An arginine stands in a loop of this acyl-CoA thioesterase from Alphaproteobacteria, its positive charge flanked by two leucines. That loop and a nonpolar patch on the neighbouring helix form the site for our 68-residue minibinder. Every structure and every effect on binding here comes from computation, not measurement.

The target: MQDVAADRQTDRADVTERADLVLPGQANHYGTLFAGQALSLMASAAFTAASRHARHDMVLTGVDTLRLDAPVPVGSLFVTQARLQRRGRSSVTIAVTGICENPRSGHRTQVAQGQFRLVAVDPDGRPQPITDRSSADENP

The starting binder: MTILELLTRNLKGMTKAEAIRFARSQGFRVSEDPELPNEITVRKRDGSRPKWVVFFPDGLLFAVVEEN

The arginine is target R67. The binder lays its fourth strand along the loop, where binder E66 makes backbone hydrogen bonds with target L66 and L68 and a salt bridge with R67. Binder N68 continues the pairing and hydrogen-bonds to target D69. Each variant is built on the incumbent, the best design so far, and compared with it. Mutations always refer to the binder.

We begin with F55→K, on the third strand, where the phenylalanine rests against A35, G36 and L39 of the target helix. The mutation is predicted to weaken binding greatly, and no reliable pose emerges. That patch offers a charge no partner, so lysine is probably a poor substitute for the ring.

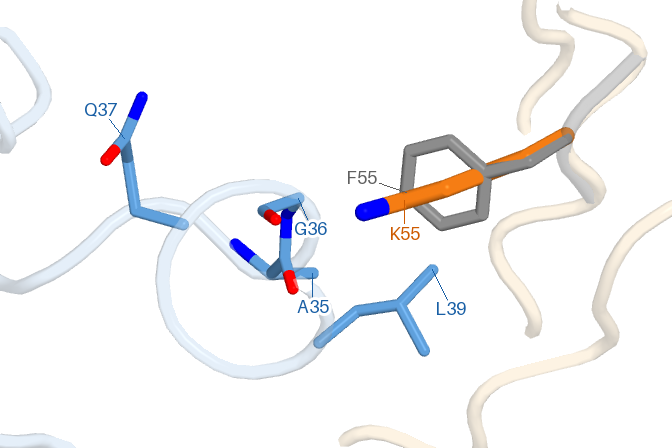
F55→K laid onto the incumbent's pose near target A35, G36 and L39, with the old side chain gray, the new one orange and the target blue. In every panel, a dashed line is a polar contact in that particular model; the text goes by what most predictions agree on, which may be fewer bonds.

Next comes F62→M + V65→Q + E67→Q, all on the fourth strand. F62 touches target L39, L60 and V63, V65 touches target L66 and L68, and E67 touches target A35 and L68. Predicted binding falls sharply, leaving no trustworthy pose. A polar glutamine against two leucines is a plausible cause, though the three effects can't be separated.

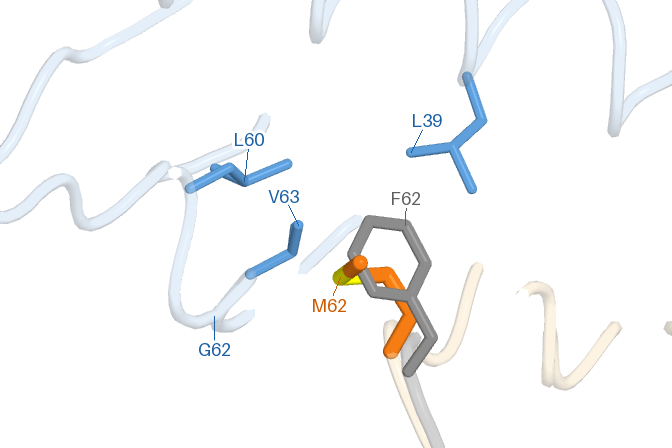
F62→M beside target L39, L60 and V63.

In L4→R + F55→V + E66→L, we replace a first-helix leucine that leans on target T65 and R67, the ring on the target helix, and the salt-bridging glutamate. This is predicted to weaken binding, and the placement becomes uncertain. Lost helix coverage, the lost salt bridge or a new positive charge near target R67 could each contribute.

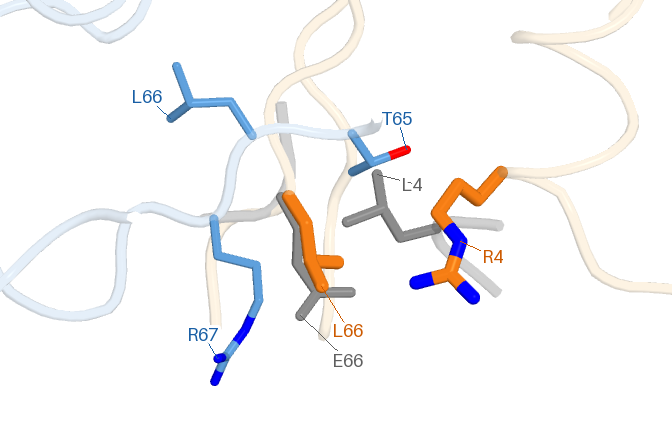
E66→L and L4→R near target T65, L66 and R67.

E67→R reverses the charge of a residue touching target A35 and L68. Predicted binding stays about the same. The arginine keeps both contacts, while binder K12 now lies near the like charge of target R117. Both neighbours of position 67 are nonpolar, which may be why the sign of its charge matters little.

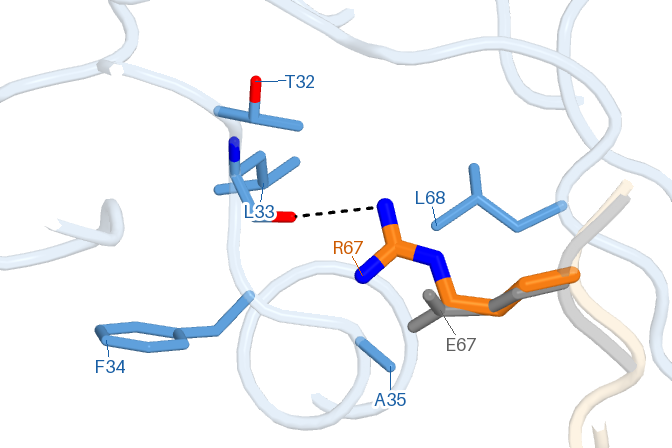
E67→R with target F34, A35 and L68.

What about F62→A, which removes the ring lying against target L39, L60 and V63? It is predicted to leave binding essentially unchanged. The alanine makes no lasting contact, so the ring apparently contributes less than its position suggests.

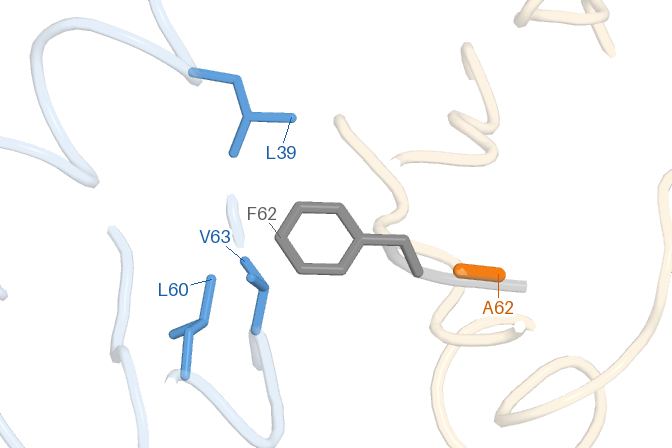
F62→A opposite target L39, L60 and V63.

F62→L + V65→D + E66→Q changes that same ring, the valine against target L66 and L68, and the partner of target R67. The prediction is for much weaker binding, with no dependable pose. Since position 62 tolerates alanine, suspicion falls on the charge placed against the leucines and the charge taken from the salt bridge.

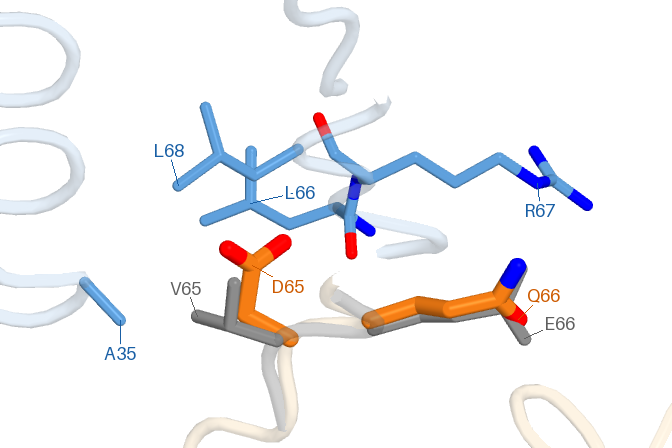
V65→D and E66→Q laid onto the incumbent's pose, with target L66, R67 and L68.

L4→F enlarges the residue that leans on target T65 and R67. Binding is predicted to hold steady. The ring touches target T65 and L66 instead, binder L36 reaches target F34, and binder E67 leaves target A35. The gains and losses seem to cancel.

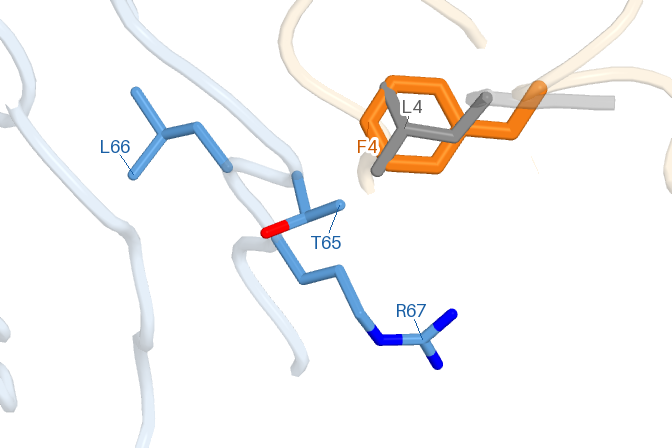
L4→F next to target T65, L66 and R67.

Now take T2→W + V65→M + E66→I. T2 has no regular contact, V65 sits on the loop's two leucines, and E66 pairs with target R67. Together these mutations are predicted to weaken binding severely, and no convincing pose is found. Isoleucine can't make the salt bridge, which may matter, but no mutation is isolated here.

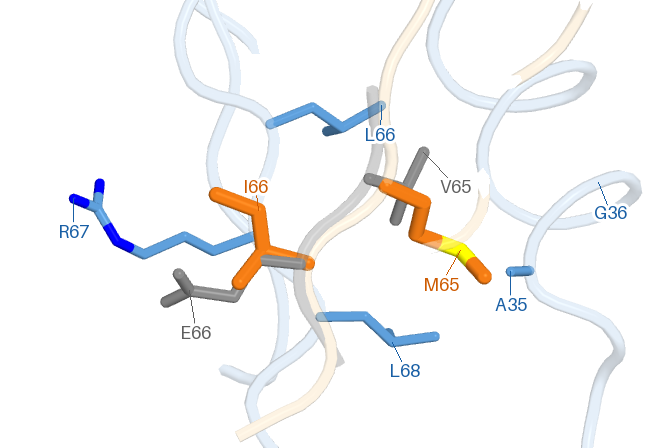
E66→I and V65→M laid onto the incumbent's pose, with target A35, L66, R67 and L68.

P57→K + V65→M + E67→Q alters a third-strand proline with no regular contact, the same valine, and the glutamate against target A35 and L68. This variant is predicted to strengthen binding greatly, and it becomes the incumbent with all three mutations.

M65 reaches target A35, L39, L66, R67 and L68, spanning helix and loop. K57 makes no lasting contact, Q67 keeps only L68, and binder A63 loses target L39. The long, flexible, nonpolar methionine is the likeliest contributor, although it doesn't arrive alone. It also appears in the previous variant, so its company evidently matters; this time E66 is intact.

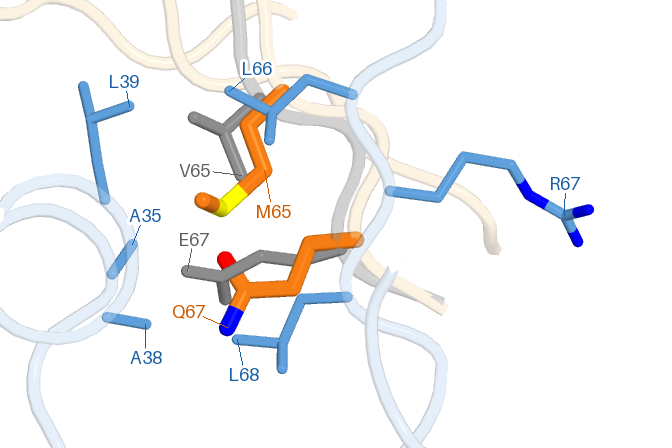
V65→M and E67→Q among target A35, L39, L66, R67 and L68.

E35→D shortens an acidic residue in a binder loop that makes no regular contact with the target. We see no real change in predicted binding. The aspartate likewise engages nothing, and the charge is preserved.

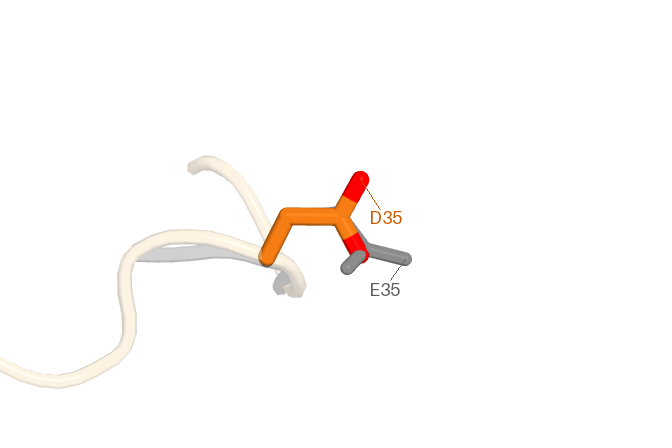
E35→D, with no target residue close enough to draw.

M65→N replaces the side chain that spans the target's helix and loop. On its own, it is predicted to weaken binding drastically, and the pose can no longer be trusted. A short, polar amide presumably can't fill this greasy space or satisfy its hydrogen bonds there.

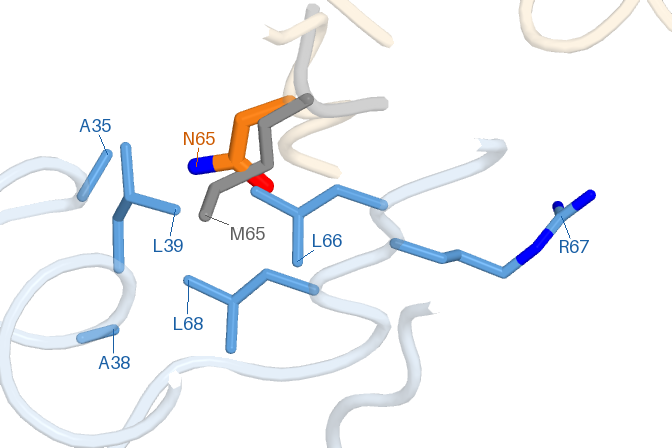
M65→N amid target A35, L39, L66 and L68.

With E66→D, the partner of target R67 keeps its charge and loses one carbon. Weaker binding is predicted. The aspartate retains its backbone hydrogen bonds and still touches R67, but the salt bridge is gone, as are binder N68's hydrogen bonds to target L68 and D69. It seems the acid needs glutamate's reach.

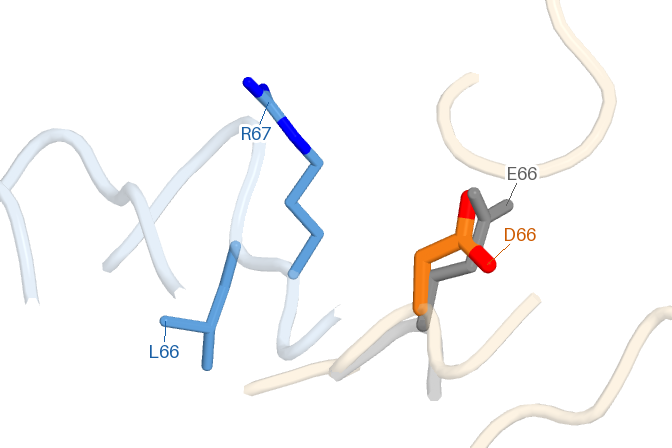
E66→D beside target L66 and R67.

Consider T41→V + F62→L + M65→V. T41, on the second strand, has no regular contact, F62 now touches target L39 and L60, and M65 spans helix and loop. The combination is predicted to weaken binding. V65 reaches only target L66 and L68, and binder N68 loses its hydrogen bond to target D69. Binder L62 touches target L60 and gains a backbone bond to target V63, and binder A63 regains target L39. These gains apparently don't make up for the shorter side chain at 65.

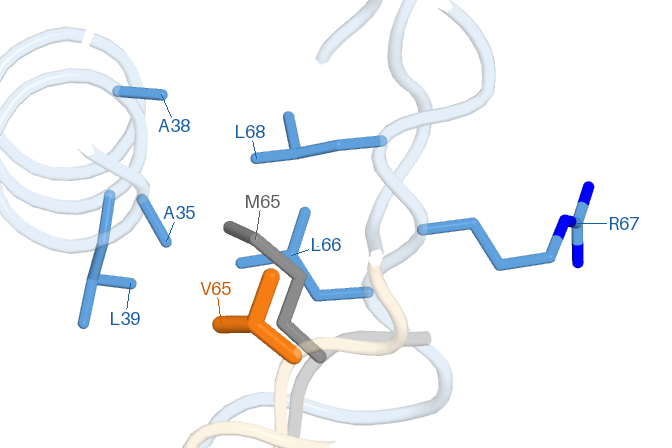
M65→V with target A35, L39, L66 and L68.

E39→D + F55→Y + V64→A changes the ring on target A35, G36 and L39, along with residues that only graze the target, E39 at G36 and V64 at L66. Predicted binding drops steeply. Y55 hydrogen-bonds to the backbone of target G36 but loses A35, while binder F62 loses target L39 and M65 loses target R67. D39 drops its faint contact, and A64 keeps its own. The hydroxyl may shift the ring and loosen the packing, though the other mutations could share responsibility.

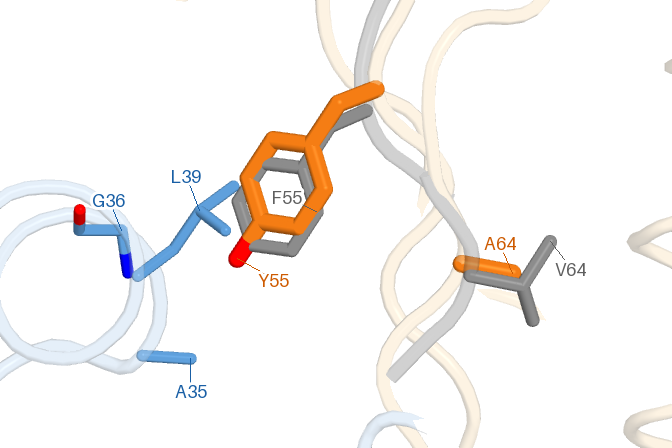
F55→Y and V64→A near target A35, G36 and L39.

We turn to F62→Y + V64→S + E66→R, replacing the ring on target L39 and L60, the valine grazing target L66, and the salt-bridging glutamate. Binding is predicted to weaken. Y62 touches only L39, S64 still grazes L66, and binder L4 loses target T65. Binder R66 keeps the backbone bonds but now lies against target R67, and trading opposite charges for like ones is the most plausible cost.

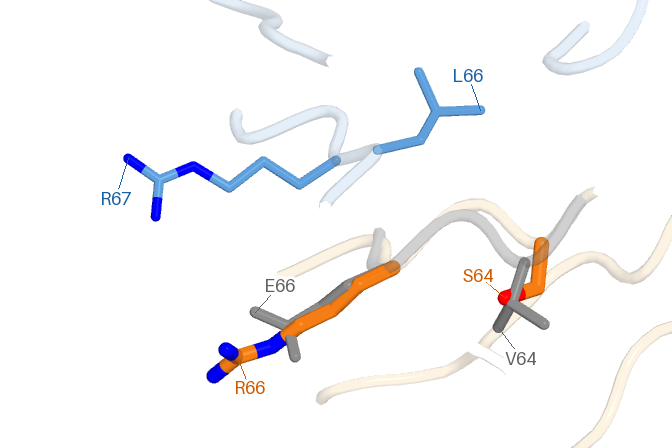
E66→R and V64→S beside target L66 and R67.

L61→Y changes a fourth-strand residue with no regular target contact. It is predicted to strengthen binding, and we carry it forward in the new incumbent. The tyrosine makes no lasting contact either, so the contacts don't explain the gain.

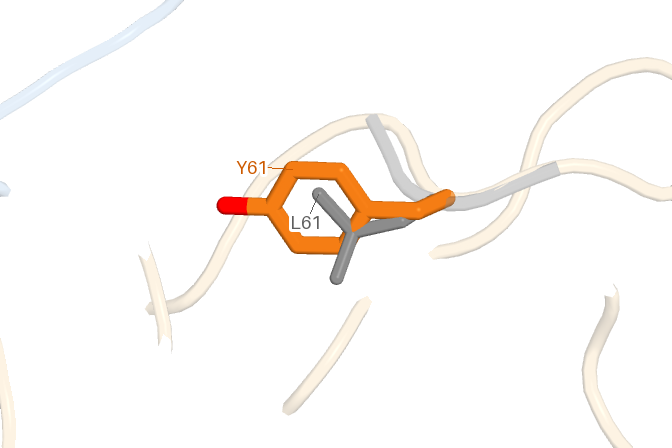
L61→Y, with no target residue near enough to be shown.

In F55→M + A63→V + V64→F, the old residues are the ring on the target helix, an alanine touching target V63, and the valine grazing target L66. A large loss of binding is predicted. M55 keeps only target L39, giving up A35 and G36. The new valine adds L39 and F64 still only grazes L66, while binder M65 loses L39 and N68 no longer rests against target D69. Perhaps a flexible chain can't cover the helix as a flat ring does, or the larger valine crowds M65.

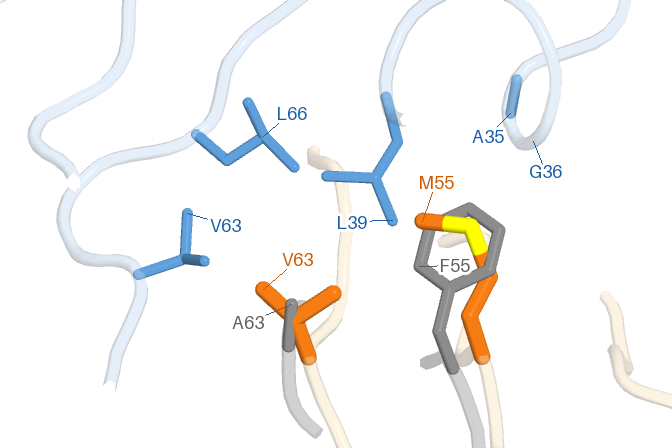
F55→M and A63→V with target A35, G36, L39 and V63.

L6→F + F62→Y + Q67→V alters a first-helix leucine with no regular contact, the ring on target L39 and L60, and the glutamine on target L68. This set is predicted to strengthen binding, and all three mutations are kept. F6 makes no lasting contact, and Y62 and V67 touch the same residues as their predecessors. Valine favors strands and suits a leucine neighbour, but the contacts don't reveal which mutation helps.

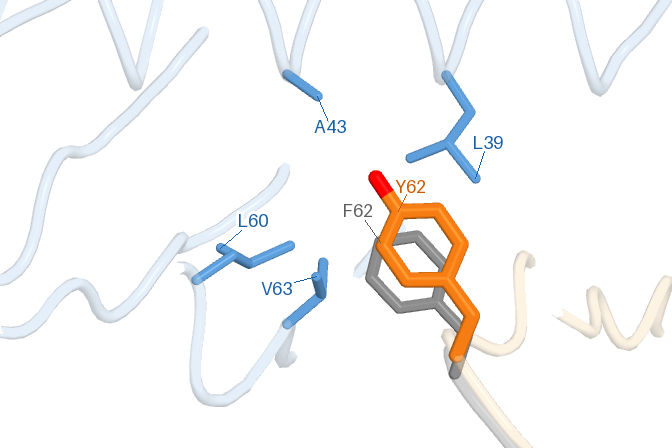
F62→Y beside target L39, A43, L60 and V63.

That variant is the best overall. It differs from the start by L6→F + P57→K + L61→Y + F62→Y + V65→M + E67→V, has a confidently modelled interface, and is predicted to bind far more strongly.

Its sequence: MTILEFLTRNLKGMTKAEAIRFARSQGFRVSEDPELPNEITVRKRDGSRPKWVVFFKDGLYYAVMEVN

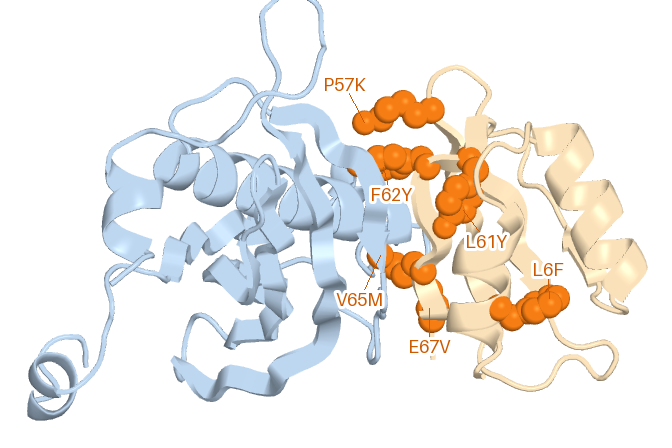
The final complex, with the target pale blue, the binder pale orange and the side chains that differ from the start as orange spheres.

So what does this target want? The predictions favor a binder strand paired with its loop, through backbone hydrogen bonds from binder positions 66 and 68 and a further hydrogen bond from N68 to target D69. Three side chains appear to carry the interface. Methionine at 65 fills the nonpolar space between helix and loop, glutamate at 66 reaches target R67, and phenylalanine at 55 covers target A35, G36 and L39.

Positions 4, 62 and 67 are more forgiving, and tyrosine at 61 is favored for reasons the contacts don't show. The predictions argue against polar or charged residues at 65, against shortening, neutralizing or reversing the acid at 66, and against replacing the phenylalanine at 55, even with a close relative.